A binder for this site on the U2A'/phosphoprotein 32 family A C-terminal domain-containing protein from Rotaria had to suit two kinds of chemistry at once. Aromatic and aliphatic side chains lay across the target's strands and loops, interspersed with acids and arginines. Covering nonpolar surface can favor binding, but covering a charge without giving it a partner costs the energy of stripping away its water.

Target sequence: MVRLTPEVIEVASQYLNPIGQYELCLRDLKISVIENLGATLNQFDTIDFTNNDLRKLDGFPFLPKLKTIYLANNHITRIAENIQQYIPNVDTLMLNNNLLQELTDIDPLFTLPKLTHVSFARSPIAMKKDYRLYVIHILPHLRTLDFNRITQKVIEYLFEILRAYQK

Starting binder, a 66-residue minibinder: MKKIDVQDYLDEDYSISPEKKEKFYKDVKKLLEENGNPDLIKYAKKLKDTKDPLDFIAKLHKYLIQ

Computed backbone of the complex, before any changes:
């Protein structure tokens, strides 16, 4: 188990990625808790937490510059109810191969107004009945789910289903 | 210009067999060479050591798949 200290952040790889965004690489560090990200001084557009031991998407300070978080291959089971207070501008959230189980476990993501790209592939939630329709319904700005585009036809189909249920 | 359909490399349960894994990296290499962006090629090479190709796909999603 490695604590995410300011020193760990300082020595981690930091670079300008291929689309001109600052990226902090914290992958493969056995991090169990998100903490101390105030040490980043809100300088990063992207933080990569791939291959750690995280259990919750929580613990962020106010990071308005943060737009993309890679969280693949963790053990995340919960998302903080107040997450939009801390990372309000996140547009991309990759949670593939985690442990979110119930459809309602992602409800806090509704509060993220710019969330455009998300993945829960290879997590138990992705095996639930009506998973794709539920996610598209609750995350109305989503353009991709699990690396597949959400077309306007899919959106229109969802609206027709919802109108039928309202009768 | 060119895009990868991630579903070509995944089984029904989102697992990746070893042979599909090799095909994925071969096809990505070919696509990156055709794209011609040297910064993206360098970035993808840094990611090649991942144990799970799906997280590699996730990182490239914004550059190649959308």
């Amino acid at each position: 188990m490695v604590r995410l200290t300011p020193e760990v952040i300082e020595v981690a790889s930091q670079y300008l990625n291929p689309i001109g965004q600052y990226e902090l690489c914290l992958r493969d560090l056995k991090i169990s808790v998100i903490e101390n990200l105030g040490a980043t001084l809100n300088q990063f557009d992207t933080i990569d937490f791939t291959n750690n031991d995280l259990r919750k998407l929580d613990g962020f300070p106010f990071l308005p510059k943060l737009k993309t978080i890679y969280l693949a291959n963790n053990h995340i089971t919960r998302i903080a109810e107040n997450i939009q207070q801390y990372i309000p501008n996140v547009d991309t959230l990759m949670l593939n191969n985690n442990l979110l189980q119930e459809l309602t476990d992602i409800d806090p993501l509704f509060t993220l107004p710019k969330l455009t790209h998300v993945s829960f592939a290879r997590s138990p939630i992705a095996m639930k009945k009506d998973y794709r329709l539920y996610v598209i319904h609750i995350l109305p700005h989503l353009r991709t789910l699990d690396f597949n585009r959400i077309t306007q036809k899919v959106i229109e189909y969802l609206f027709e289903i919802l109108r039928a249920y309202q009768k | 210009m060119k895009k990868i359909d991630v579903q070509d490399y995944l089984d029904e349960d989102y697992s990746i067999s070893p042979e599909k894994k090799e095909k994925f990296y071969k096809d990505v290499k070919k696509l990156l060479e055709e794209n011609g962006n040297p910064d993206l090629i360098k970035y993808a090479k840094k990611l090649k050591d991942t144990k799970d190709p799906l997280d590699f796909i996730a990182k490239l999603h914004k550059y190649l798949i959308q």

All structures and binding outcomes here were computed, and none was measured. Each round edited the parent sequence, meaning the best design up to that point, and was compared with it. Edited positions always belong to the binder.

## Round 1: position 14

The edit was Y to R at position 14, and the variant's predicted affinity was lower than that of the parent sequence. This loop tyrosine had rested against the target's A121 and R122. With arginine there, the binder could not be placed reliably. Losing the ring and bringing a positive charge near R122 may both have hurt.

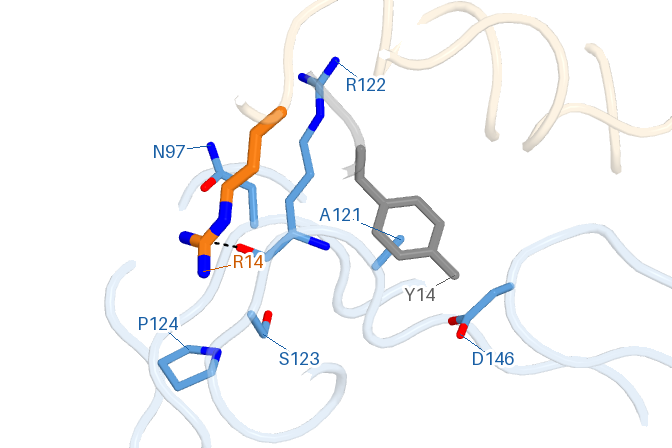
Y to R at position 14 is shown near target A121, R122 and D146, with the old side chain gray, the new one orange and target residues blue. Here and below, any dashes link polar atoms that lie close in one sampled model; the text follows the consensus of the predictions, so the two can differ.

## Round 2: position 62

K to V at position 62 gave higher predicted affinity. The lysine, in helix 3, had formed a salt bridge with the target's D91. Valine gave that up and packed against target Y70, T92 and M94, suggesting that a compact nonpolar group suited these strands better than a long charged one. Binder D5 and Q7 also gained contacts with target R149, although some packing was lost elsewhere. The variant became the parent sequence.

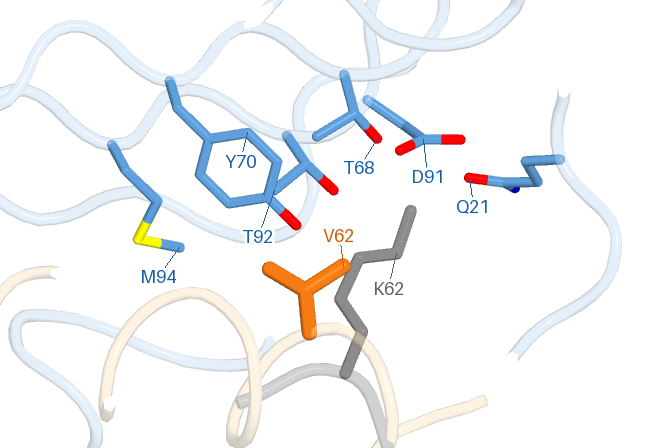
K to V at position 62 is shown with target Y70, D91, T92 and M94.

## Round 3: position 40

With L to F at position 40, the design was predicted to be a worse binder. Both residues packed from helix 2 onto the target's P18, so the larger ring found no new partner. Binder Y63 gained a hydrogen bond to target E23, while binder D5 lost its packing on target R149. These shifts did not clearly explain the decline.

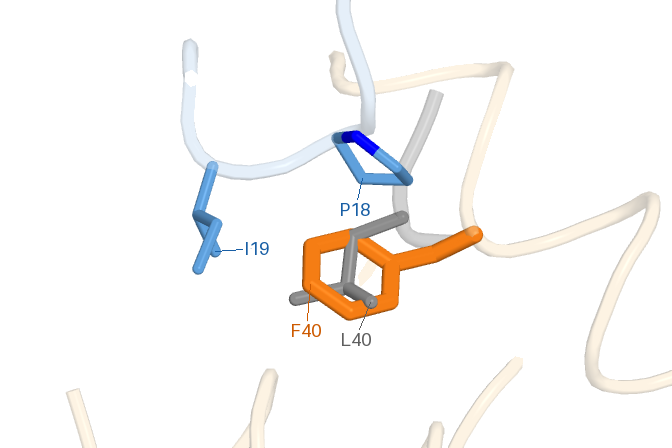
L to F at position 40 is shown beside target P18 and I19.

## Round 4: position 13

After D to R at position 13, affinity appeared about the same in the prediction. This loop residue hydrogen-bonded to the target's R122 through its backbone both before and after, which probably explains why reversing the side chain's charge mattered so little. The edit was not kept.

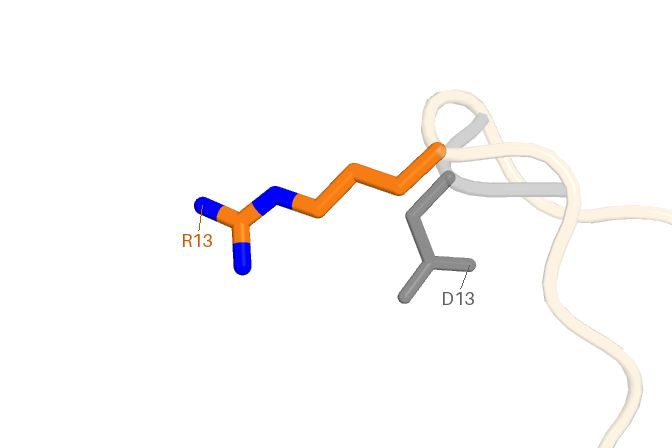
D to R at position 13 is shown, with no target residue close enough to be drawn.

## Round 5: positions 43, 54, 62 and 63

Y to K at position 43, L to Y at 54, V to A at 62 and Y to V at 63 together gave far lower predicted affinity. In the parent sequence, positions 43 and 63 had covered the target's P18 region, 54 had met target N96, R122 and F147, and 62 had sat on the strands. No dependable binding arrangement emerged. With so much packing altered at once, no single edit could be blamed.

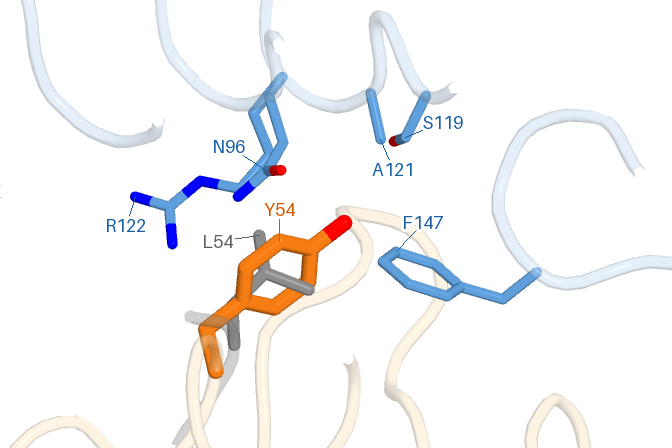
L to Y at position 54 is shown among target N96, A121, R122 and F147.

## Round 6: position 54

L to G at position 54 made a worse binder in the model. Leucine had reached from helix 3 to the target's N96, R122 and F147, whereas glycine made no lasting contact. Binder I57 and A58 picked up packing, but binder L10 lost target F147, and other contacts went too. The leucine probably filled a space that its neighbors could not.

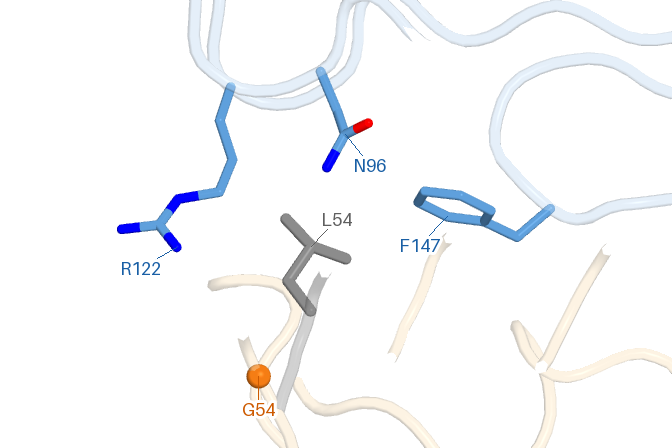
L to G at position 54 is shown with target N96, R122 and F147.

## Round 7: positions 37, 43, 54 and 65

The edits were N to L at position 37, Y to V at 43, L to M at 54 and I to S at 65, and computed affinity fell. Leucine could not replace the asparagine's hydrogen bond to the backbone of target P18, and serine only grazed target H117, where isoleucine had packed. The valine and methionine kept their predecessors' partners. Several binder contacts near the start of the chain also disappeared, so the cost may have been shared.

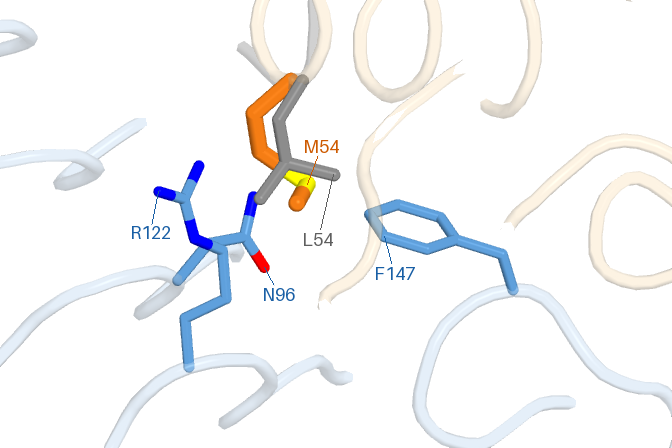
L to M at position 54 is shown against target N96, R122 and F147.

## Round 8: positions 3, 14, 59 and 62

Combining K to Q at position 3, Y to H at 14, K to E at 59 and V to Q at 62 sharply lowered predicted affinity. The complex could not be modelled with confidence. Binder K59 had formed salt bridges with the target's E23 and D48, so glutamate would be expected to meet repulsion there. The packing at positions 14 and 62 was changed too, leaving the cause unresolved.

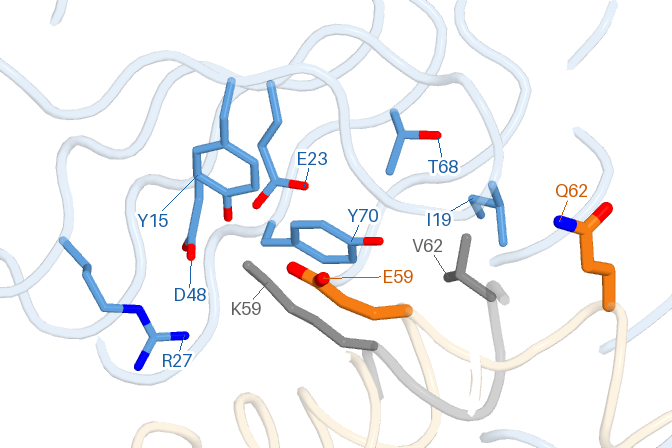
K to E at position 59 and V to Q at 62 are shown with target E23, R27, D48 and Y70.

## Round 9: positions 3, 39, 55 and 58

With K to Q at position 3, D to A at 39, D to Y at 55 and A to G at 58, the variant was predicted to bind about as well as the parent sequence. Glutamine removed a positive charge near target R149, and alanine still touched target P18. Tyrosine traded a salt bridge with target R27 for packing and a hydrogen bond to target D48, while binder D52 took over the bridge. Glycine loosened the contact with target M94 and F147. Gains and losses may have cancelled, and none of the edits was kept.

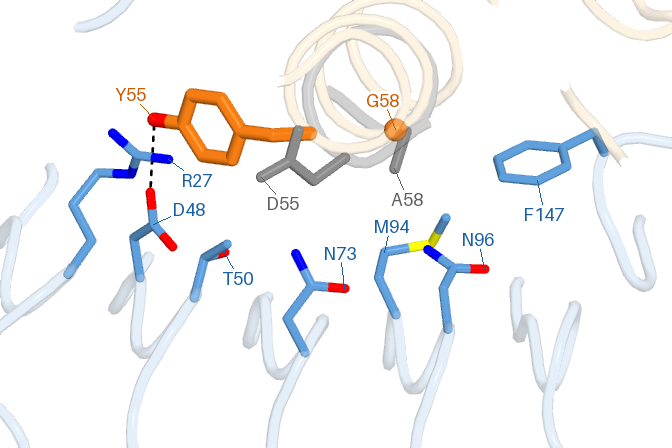
D to Y at position 55 and A to G at 58 are shown with target R27, D48, M94 and F147.

## Round 10: positions 3, 5, 14 and 59

After K to D at position 3, D to E at 5, Y to L at 14 and K to I at 59, expected affinity was far lower. No reliable pose was found. Isoleucine could not reproduce the lysine's salt bridges to target E23 and D48, and leucine lacked the ring that had lain against target F147. Either loss could have masked whatever the two edits near target R149 did.

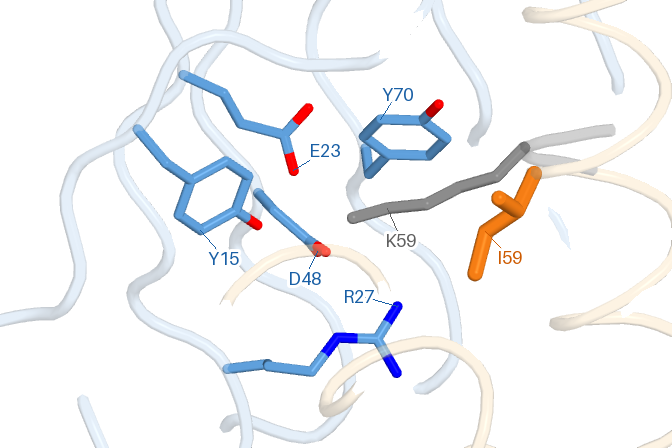
K to I at position 59 is shown with target E23, R27, D48 and Y70.

## Round 11: positions 7, 56, 63 and 65

Q to F at position 7, F to Y at 56, Y to W at 63 and I to E at 65 gave higher predicted affinity. Phenylalanine gave up a hydrogen bond to the backbone of target R149 but added packing on target F147. Glutamate stayed against target H117 and formed salt bridges with target R143 and R149. Tryptophan covered target N17, P18 and I19 as tyrosine had, and position 56 had no stable target contact either way. The new packing and charge pairing were plausible contributors, though neither was isolated. All four edits entered the parent sequence.

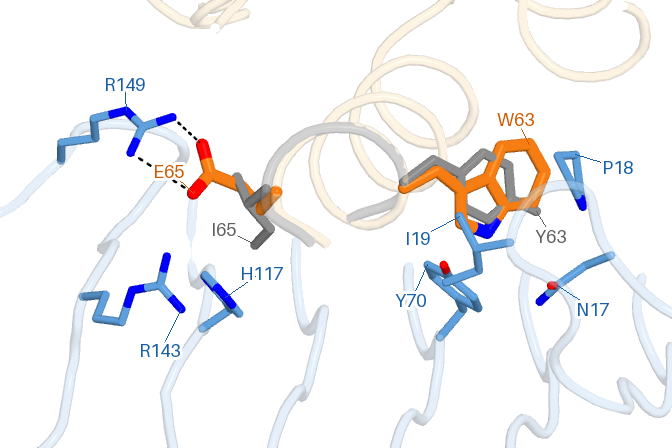
Y to W at position 63 and I to E at 65 are shown with target P18, I19, H117, R143 and R149.

## Round 12: position 14

Y to D at position 14 was predicted to make a far worse binder. The tyrosine had been packing against the target's A121, D146 and F147, and the aspartate variant had no trustworthy pose. Since both a positive and a negative replacement had now fared poorly, the missing ring was a likelier common cause than the sign of the charge.

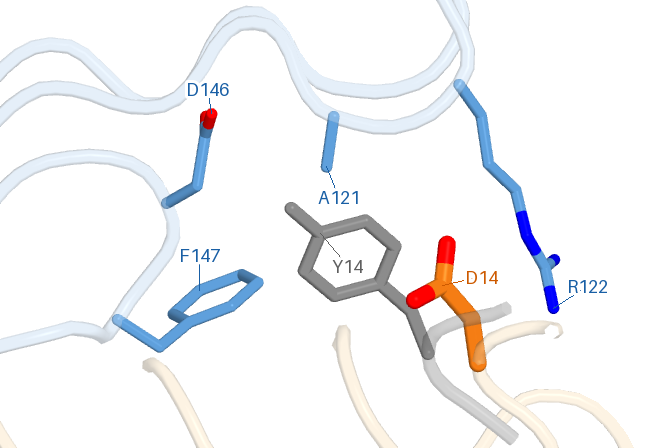
Y to D at position 14 is laid onto the earlier design's pose, beside target A121, R122, D146 and F147.

## Round 13: positions 35, 61, 62 and 65

The edits were N to E at position 35, H to F at 61, V to I at 62 and E to Q at 65, and modelled affinity dropped steeply. Glutamine lost the salt bridges to target R143 and R149. Phenylalanine kept the histidine's packing but not its hydrogen bond to target T144, and isoleucine touched target H117 in place of Y70. Position 35 stayed off the interface. The lost polar pairings offered a reasonable but unproven explanation.

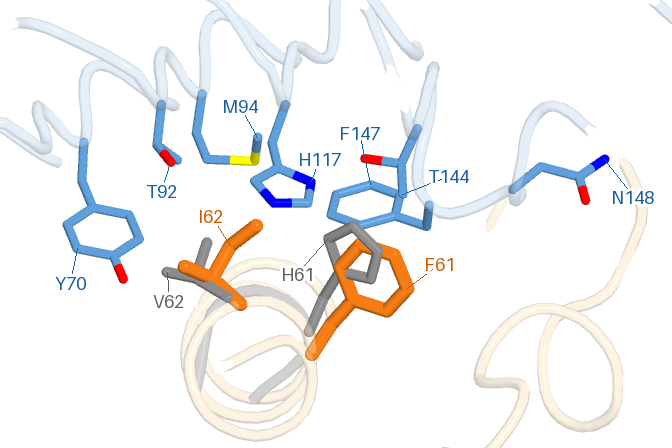
V to I at position 62 and H to F at 61 are shown with target Y70, M94, H117, T144 and F147.

## Round 14: positions 3, 14, 40 and 65

K to R at position 3, Y to L at 14, L to F at 40 and E to L at 65 gave much lower predicted affinity. Arginine kept a positive charge beside target R149, while leucine at 65 gave up the bridges to target R143 and R149. Leucine at 14 reached target F147 but no longer A121 or D146, and binder D13 lost its backbone bond to target R122. Closer packing of position 40 on target P18 apparently did not compensate.

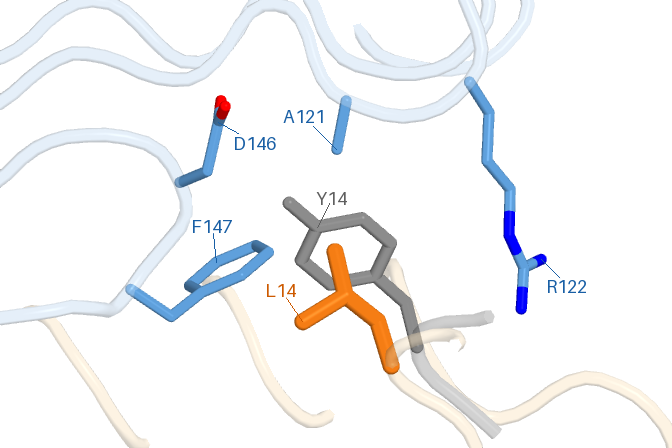
Y to L at position 14 is shown with target A121, R122, D146 and F147.

## Round 15: position 54

With L to K at position 54, the prediction was for a far worse binder, and its placement on the target became uncertain. Lysine would have brought a charge to where leucine packed on target F147, with target R122 close by. Together with the glycine result, this suggested that the position needed nonpolar bulk.

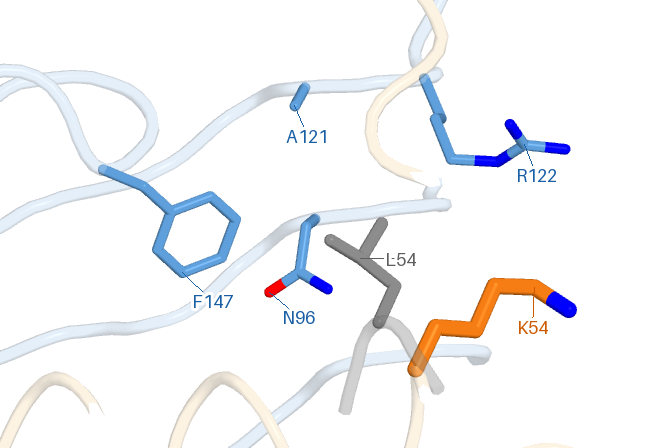
L to K at position 54 is shown among target N96, A121, R122 and F147.

## Round 16: position 3

Following K to D at position 3, predicted affinity rose. The lysine had placed its positive charge beside the target's R149. Aspartate formed a salt bridge there, and binder I4 gained a backbone hydrogen bond to the same arginine. Turning repulsion into attraction was the likely reason, and the same edit had probably been overwhelmed by its companions in round 10. The variant became the parent sequence.

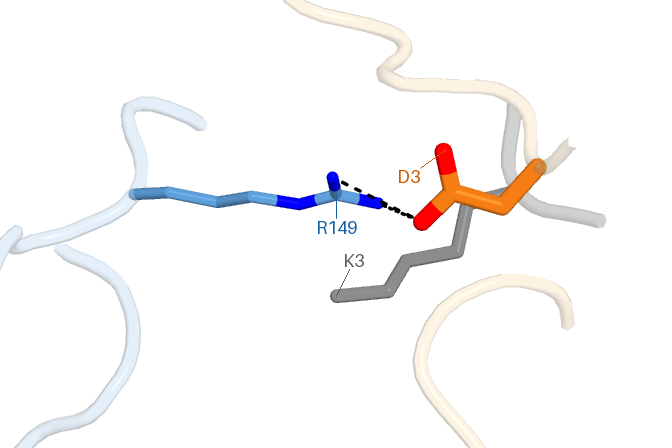
K to D at position 3 is shown beside target R149.

## Round 17: position 15

S to M at position 15 gave lower computed affinity. The loop serine had only brushed the target's R122, and methionine found no consistent partner. Binder I4 lost its backbone bond to target R149, but the local contacts did little to explain the result.

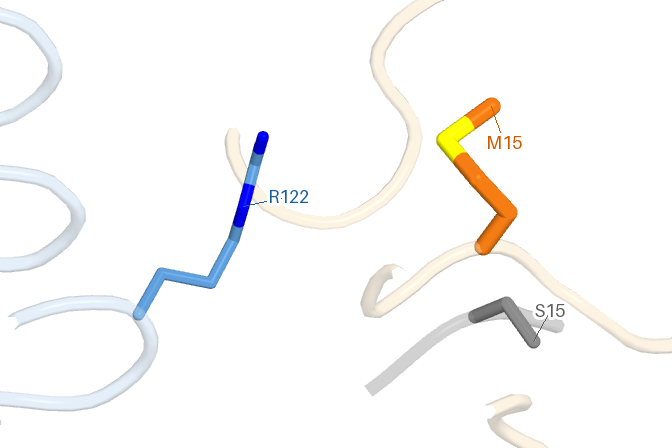
S to M at position 15 is shown near target R122.

## Round 18: positions 5, 13, 14 and 40

With D to F at position 5, D to N at 13, Y to A at 14 and L to R at 40, the design was predicted to bind far worse. No credible pose remained. The edits removed an acid that had paired with target R149, the ring that had lain on target F147 and a leucine that had covered target P18. Their effects could not be separated, although the result matched every earlier loss of binder Y14.

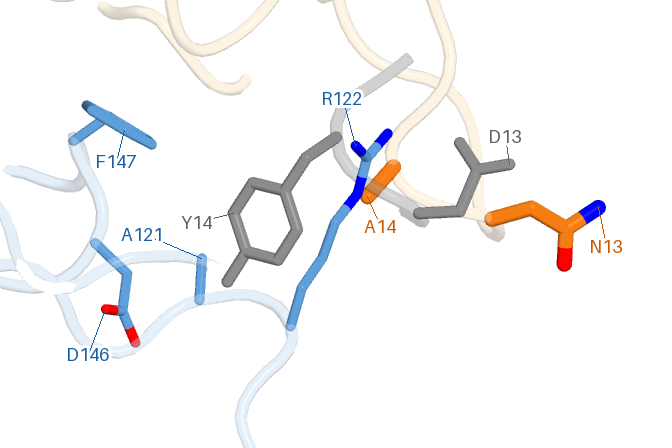
Y to A at position 14 and D to N at 13 are laid onto the earlier design's pose, near target A121, R122, D146 and F147.

## What the predictions favored

The best design came from round 16 and carried D3, F7, Y56, V62, W63 and E65 in place of the starting residues. It had a confidently modelled interface and was predicted to bind far better than the starting design.

Final binder: MKDIDVFDYLDEDYSISPEKKEKFYKDVKKLLEENGNPDLIKYAKKLKDTKDPLDYIAKLHVWLEQ

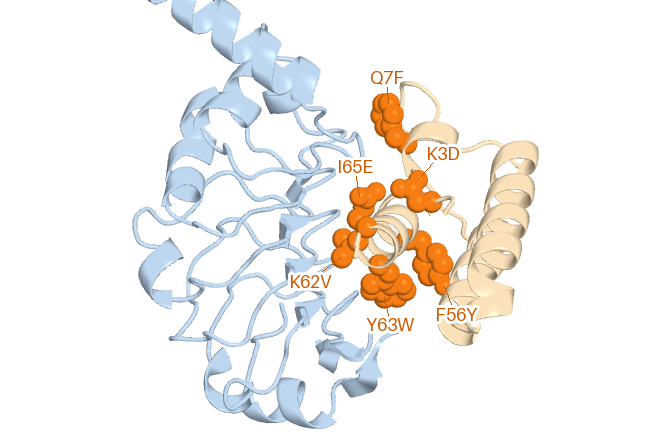
The final complex is shown with the target pale blue, the binder pale orange and the side chains that differ from the start as orange spheres.

The predictions favored nonpolar cover around the target's F147 and neighboring strands. Single edits supported tyrosine at binder position 14, leucine at 54 and valine at 62. Binder F7, L10, A58 and H61 also surrounded F147, while L40, Y43 and W63 covered the target's P18 loop. Of these, only position 40 was edited alone, and leucine was preferred to phenylalanine.

Around that packing, the predictions favored matched charges: acids at binder positions 3, 5 and 65 facing target R149, with 65 also reaching R143, and lysine at 59 facing target E23 and D48. Only position 3 was tested singly, so the others rested on contacts and combined edits. The changes to avoid were replacing the tyrosine at 14, stripping or charging the side chain at 54, and leaving a positive charge beside the target's R149.